Engineer: The target is a DUF1844 domain-containing protein: MSLLTSAMFQMGLAARPGEPPPPPDLVAAQETIDLLLVLQEKTKGNLTKEEEEILNGGLYELRMAFVELNRRMGRPVR

The starting design is an 82-residue minibinder: MSSLREDLEFFKRIAKRNPDPAAQSIAAVLEAIVRDRERGGSGSSRRGRRRFLRIILESARRYWGPDSPFVRALASLIRALS

This is the structural model for those sequences.
């Protein structure tokens, strides 16, 4: 299970087999996204093109999703 | 073949009939992705977006079933986004 998938679980966008999508935990999702941002920086230049595209693209979508969900739930974006 | 906006509006109508908070979260995120695409969303790679959307669709299919109206509308919208 990747960190991308973990953040998606925390936002209620993914589910484990046989389980409902969990209630969103945007505090945890923020922490996981922050960790992914650190990982993105520390792995710069050390990923295959495919890995880089998945990480960069996935992180872009996660951050956009986070902003939208946070806005709808009325939580301040930090 | 429908326009992306027509697919989004249909999906939103179907999503309103699904009271599950997870379905509402997915709907909000898909709308944001469509709006980003309409602005020429060049900040995302197609491969990363496809991986993200496939995870959502697979989870929805597992939870609501492939024949759910919500899942069918979601799949159509994701196909249009491809």
């Amino acid at each position: 299970m990747s960190l991308l998938t973990s953040a998606m679980f925390q936002m209620g966008l993914a589910a484990r087999p046989g389980e409902p999508p969990p209630p969103p935990d945007l505090v945890a999702a923020q922490e996981t996204i922050d960790l992914l941002l650190v990982l993105q920086e520390k792995t710069k230049g050390n990923l295959t093109k495919e890995e880089e595209e998945i990480l960069n693209g996935g992180l872009y979508e996660l951050r956009m999703a986070f902003v939208e969900l946070n806005r709808r739930m009325g939580r301040p974006v930090r | 073949m429908s326009s992306l906006r027509e697919d989004l509006e249909f999906f939103k109508r179907i999503a309103k009939r699904n009271p599950d908070p997870a379905a509402q979260s997915i709907a909000a995120v898909l709308e944001a992705i469509v709006r980003d695409r309409e602005r020429g969303g060049s900040g995302s790679s197609r491969r990363g977006r496809r991986r993200f959307l496939r995870i959502i669709l697979e989870s929805a299919r597992r939870y609501w079933g492939p024949d759910s109206p919500f899942v069918r509308a979601l799949a159509s919208l994701i196909r249009a986004l491809s």

How does it sit?

Analyst: Binder helix 2 lies against target Leu13 and the helix running from Tyr60 to Arg72. Binder helix 3 meets target Met8, Glu53, Glu61 and the loop from Ala14 to Pro21. These structures and all outcomes are computed, with no assay behind them.

Engineer: Binder Ile55, in helix 3, touches target Met8. Is the effect of I55F on affinity positive, negative or null?

Analyst: Strongly positive, as predicted, and it becomes the baseline. Phe55 keeps target Met8 and adds Thr5 and Ala14, so the ring probably covers more of this largely nonpolar patch.

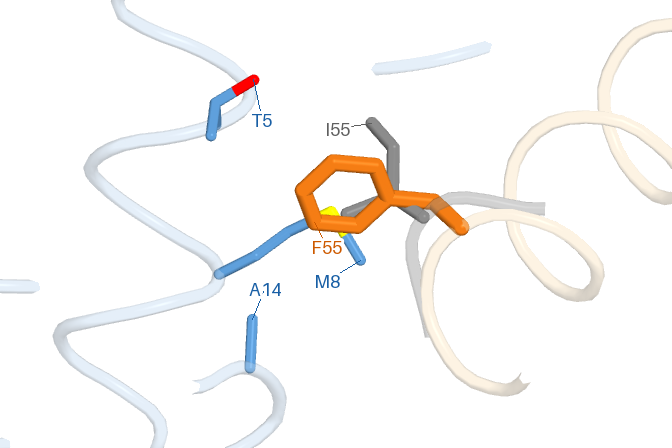
I55F, with the old side chain gray, the new one orange, and target Thr5, Met8 and Ala14 blue. These views use one predicted model apiece and draw its polar contacts as dashes; the discussion ignores those that don't recur across predictions.

Engineer: Binder Ser25 in helix 2 only grazes the target, and Gly48 in helix 3 has no steady contact. Would S25V+G48A make the complex more or less stable?

Analyst: Much more stable in the model, so both are carried forward. Val25 rests against target Pro24 and Leu69, and Ala48 against Gly57. Added nonpolar contact and a steadier helix may contribute, but neither substitution can be credited alone.

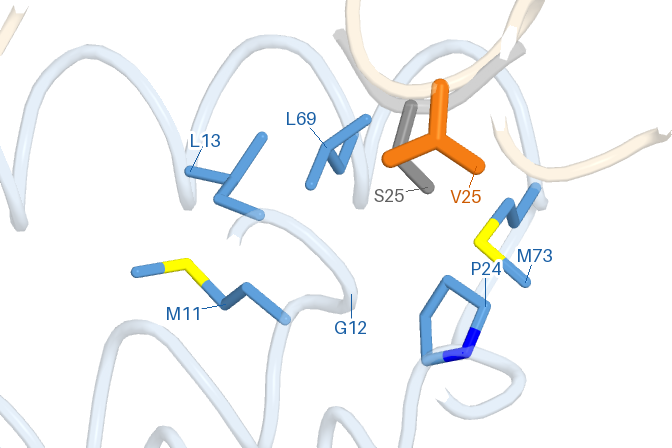
S25V near target Leu13, Pro24 and Leu69.

Engineer: Binder Arg49 in helix 3 forms a salt bridge with target Glu61. Does R49M bind more tightly or loosely than the baseline?

Analyst: Far more loosely, by prediction, with no reliable binding arrangement. Methionine is uncharged, so the lost salt bridge is the likely cause.

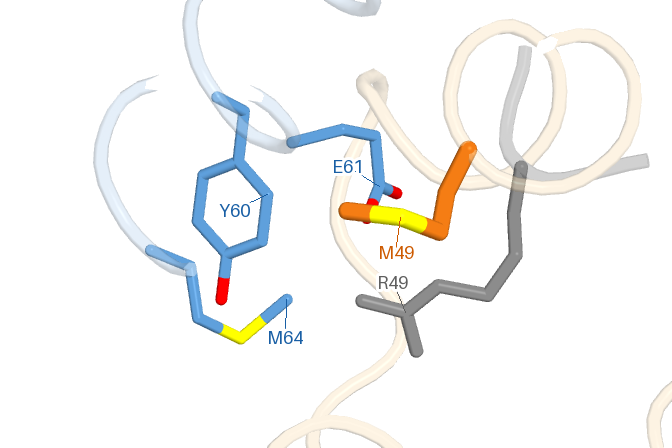
R49M laid onto the earlier pose, near target Tyr60, Glu61 and Met64.

Engineer: Binder Phe55 now touches target Thr5, Met8, Phe9 and Ala14. Binder Ser59, a turn along, touches Ala14 and hydrogen-bonds to the target's Ala15 backbone. What does F55L+S59N do to affinity?

Analyst: Predicted affinity falls, and the baseline stays. Asn59 preserves serine's contacts, while Leu55 retains only Met8. That suggests the missing ring is responsible, though the pair cannot establish it.

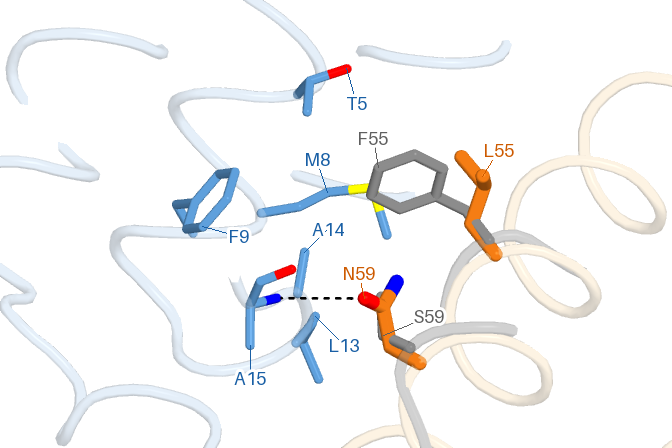
F55L+S59N near target Thr5, Met8, Phe9, Ala14 and Ala15.

Engineer: Binder Glu31 in helix 2 pairs with target Arg72. Is the complex more or less stable with E31Q?

Analyst: Much less stable in the prediction, which cannot place the binder confidently. Glutamine is similar in size but neutral, implying that the charge matters.

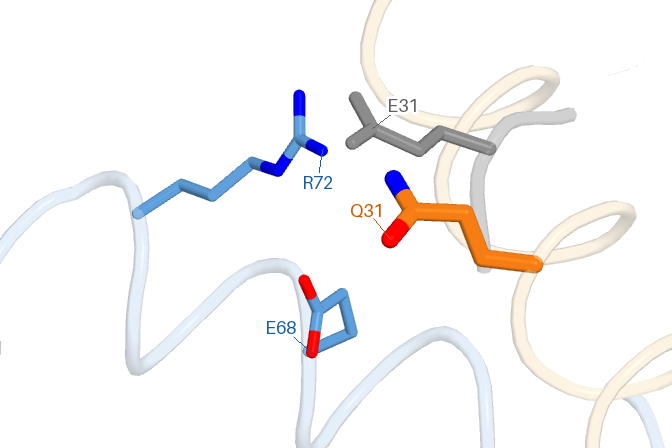
E31Q beside target Glu68 and Arg72.

Engineer: Binder Gly43, in the loop between these helices, brushes target Asn56 and Tyr60. Does G43W tighten or loosen binding?

Analyst: Predicted binding is far looser, and no dependable pose emerges. Tryptophan may crowd the interface, or the loop may need glycine's flexibility.

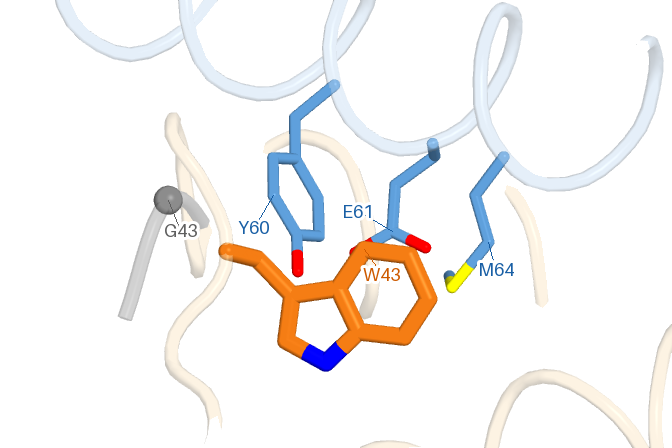
G43W laid onto the earlier pose, near target Tyr60, Glu61 and Met64.

Engineer: Next in that loop, Ser44 touches target Tyr60 and hydrogen-bonds to Glu61. Is S44E positive, negative or null for affinity?

Analyst: Strongly negative, as computed, leaving the binder's placement uncertain. A carboxylate here would plausibly repel target Glu61.

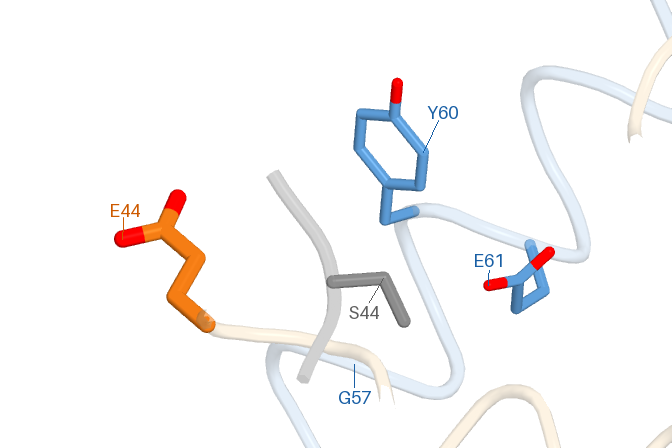
S44E laid onto the earlier pose, near target Gly57, Tyr60 and Glu61.

Engineer: Binder Ile56 in helix 3 lies against target Met8 and Leu13. How stable would the complex be with I56M?

Analyst: About equally stable in the model, so the baseline keeps isoleucine. Met56 holds Leu13 but loses Met8, while binder Trp64 picks up target Pro21. Those changes may offset each other.

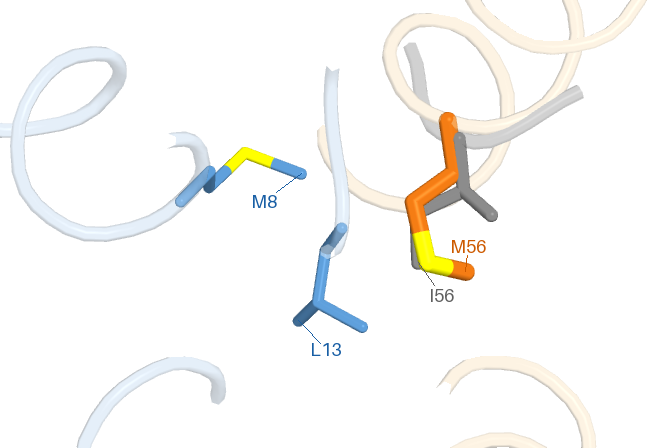
I56M beside target Met8 and Leu13.

Engineer: Binder Phe52 in helix 3 contacts target Met8 and Glu61. Does the F52W mutant bind more tightly or loosely?

Analyst: It is expected to bind far more loosely, and has no trustworthy pose. The larger ring system probably does not fit between the target's helices.

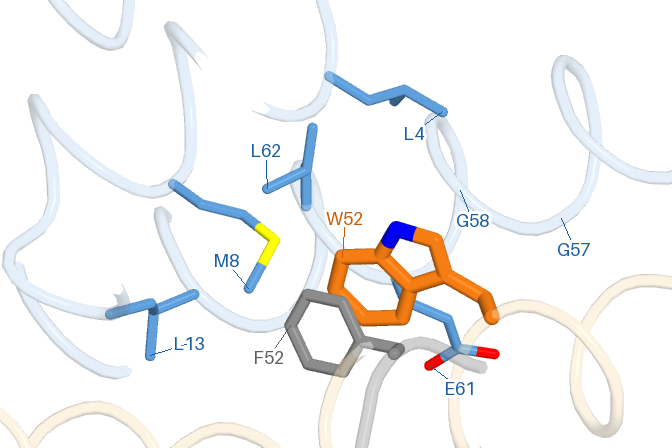
F52W among target Met8, Gly58, Glu61 and Leu62.

Engineer: Back at binder Ile56, against target Met8 and Leu13, which way does I56V move affinity?

Analyst: Sharply down, by prediction, with no convincing placement. Valine is shorter and less favorable in a helix. Since methionine is tolerated, reach may matter more than exact shape.

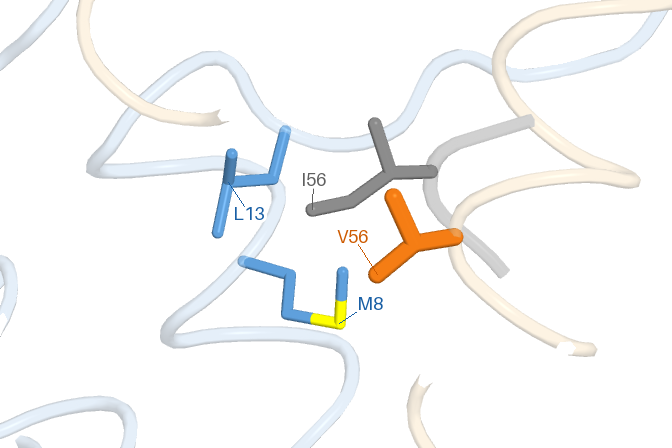
I56V beside target Met8 and Leu13.

Engineer: Binder Val29 in helix 2 touches target Leu13, Ala65 and Leu69, and binder Ser44 meets target Tyr60 and Glu61. Would V29A+S44R stabilize or destabilize the complex?

Analyst: The modelled complex is less stable, so neither is kept. Ala29 reaches only Leu13, and Arg44 keeps Tyr60 without bonding to Glu61. Thinner nonpolar packing is a plausible cause, but either substitution could contribute.

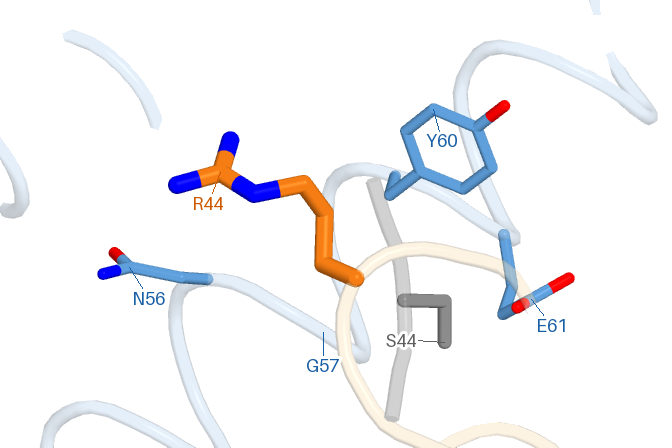
S44R near target Asn56, Gly57, Tyr60 and Glu61.

Engineer: Binder Phe55 covers target Thr5, Met8, Phe9 and Ala14. Is binding tighter or looser with F55R?

Analyst: Far looser in the prediction, with the arrangement unresolved. Arginine probably suits this patch poorly because it brings a charge onto mostly nonpolar surface.

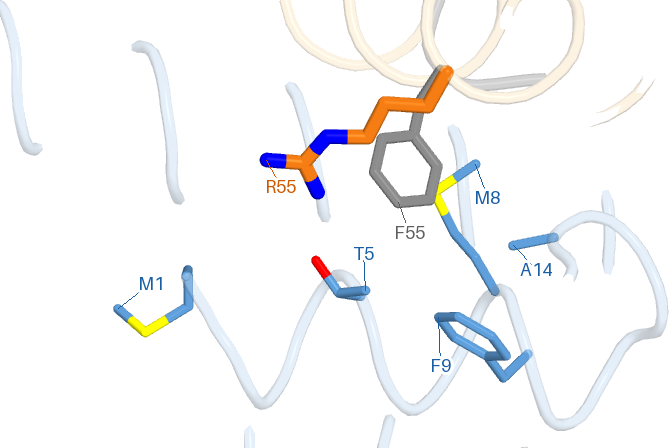
F55R laid onto the earlier pose, near target Thr5, Met8, Phe9 and Ala14.

Engineer: Binder Val29 sits against target Leu13, Ala65 and Leu69, while binder Arg47 in helix 3 forms a salt bridge with target Glu53. What is the effect of V29I+R47K on affinity?

Analyst: The computed effect is strongly negative, with no reliable pose to inspect. Isoleucine might overfill the site, or lysine might pair less well despite keeping the charge. The two cannot be separated here.

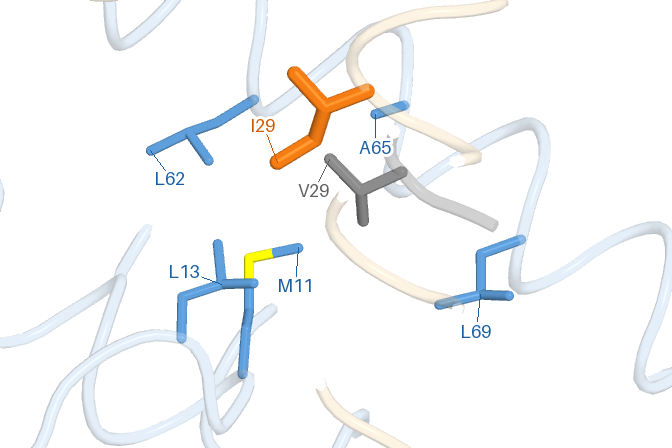
V29I among target Leu13, Ala65 and Leu69.

Engineer: Binder Ser59 touches target Ala14 and bonds to the Ala15 backbone. Would S59P leave the complex more or less stable?

Analyst: Much less stable, as modelled, and the binder's position is unclear. Proline cannot donate that hydrogen bond and likely distorts helix 3.

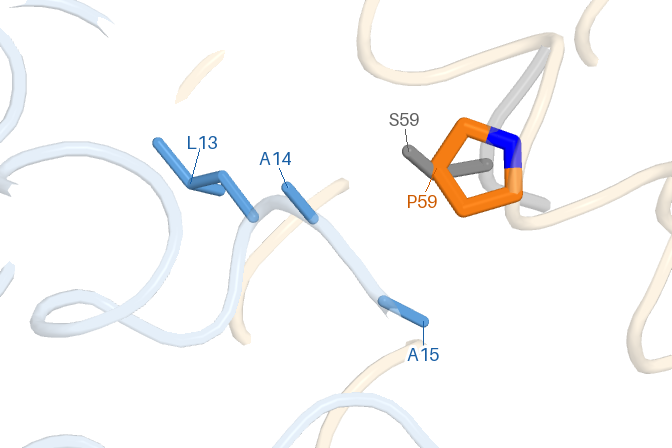
S59P laid onto the earlier pose, near target Leu13, Ala14 and Ala15.

Engineer: Binder Tyr63 in helix 3 lies along target Glu19, Pro20 and Pro21. Does Y63R bind more tightly or loosely?

Analyst: Far more loosely, by prediction. Arg63 retains only Pro21, while binder Ala22 loses target Pro21 and binder Val25 loses target Pro24. Aromatic rings stack well against proline, so tyrosine may hold this loop against both binder helices.

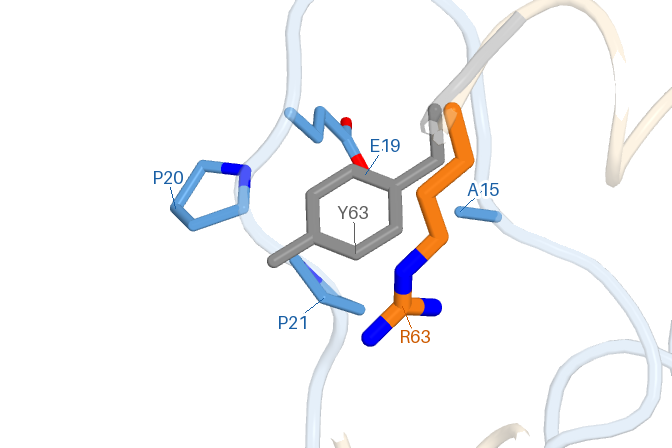
Y63R beside target Glu19, Pro20 and Pro21.

Engineer: In the baseline, binder Arg62 in helix 3 hydrogen-bonds to the backbone of target Ala15. Is R62S positive, negative or null for affinity?

Analyst: Positive in the prediction, and it joins the baseline. Ser62 bonds to the backbone of target Gly18, and binder Ser59 gains packing against Ala15, so a smaller side chain may let the target loop settle closer. Elsewhere, binder Ser44 trades target Tyr60 and Glu61 for a bond to the Gly57 backbone, and binder Phe55 loses target Phe9, so the contacts do not fully explain the gain.

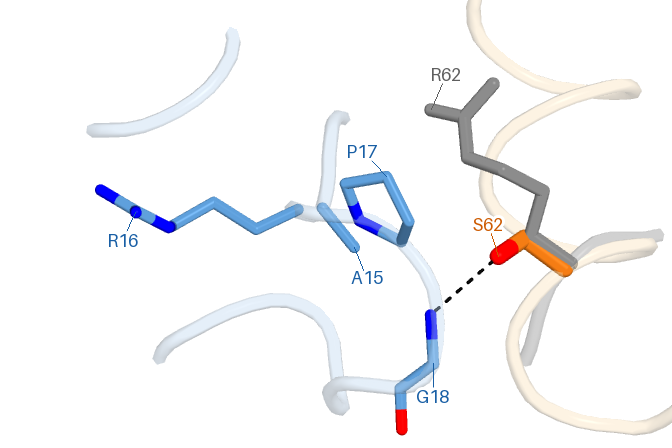
R62S near target Ala15, Arg16, Pro17 and Gly18.

Engineer: Which design is best overall?

Analyst: The one carrying S25V+G48A+I55F+R62S, which has a confidently modelled interface and is predicted to bind far better than the start: MSSLREDLEFFKRIAKRNPDPAAQVIAAVLEAIVRDRERGGSGSSRRARRRFLRFILESARSYWGPDSPFVRALASLIRALS

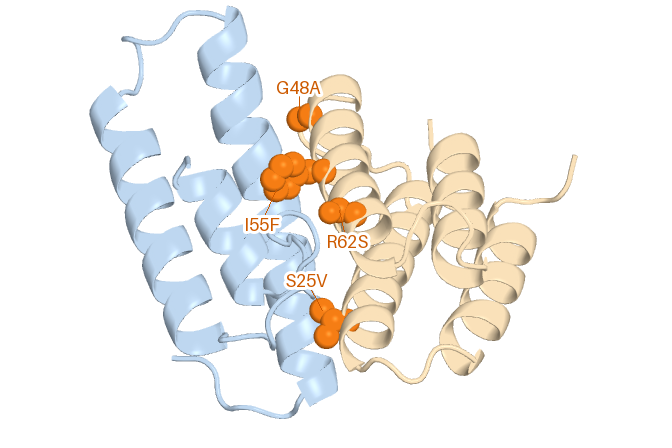
The final complex, with the target pale blue, the binder pale orange, and side chains that differ from the start as orange spheres.

Engineer: What does this target want from a binder?

Analyst: The predictions favor a closely fitted nonpolar center. Binder Phe52, Phe55 and Ile56 gather around target Met8, with methionine tolerated at 56. Binder Val25 and Val29 meet target Leu69, and a small Ala48 faces target Gly57, though evidence for those three comes from paired substitutions.

Around that center, they favor complementary charges: binder Glu31 for target Arg72, Arg49 for target Glu61 and, less certainly, Arg47 for target Glu53. Along the target's proline-rich loop, they favor the binder's aromatic Tyr63 and small hydrogen-bond donors at 59 and 62.

They argue against neutralizing binder Glu31 or Arg49, and against tryptophan at 43 or 52, glutamate at 44, arginine at 55 or 63, valine at 56 and proline at 59.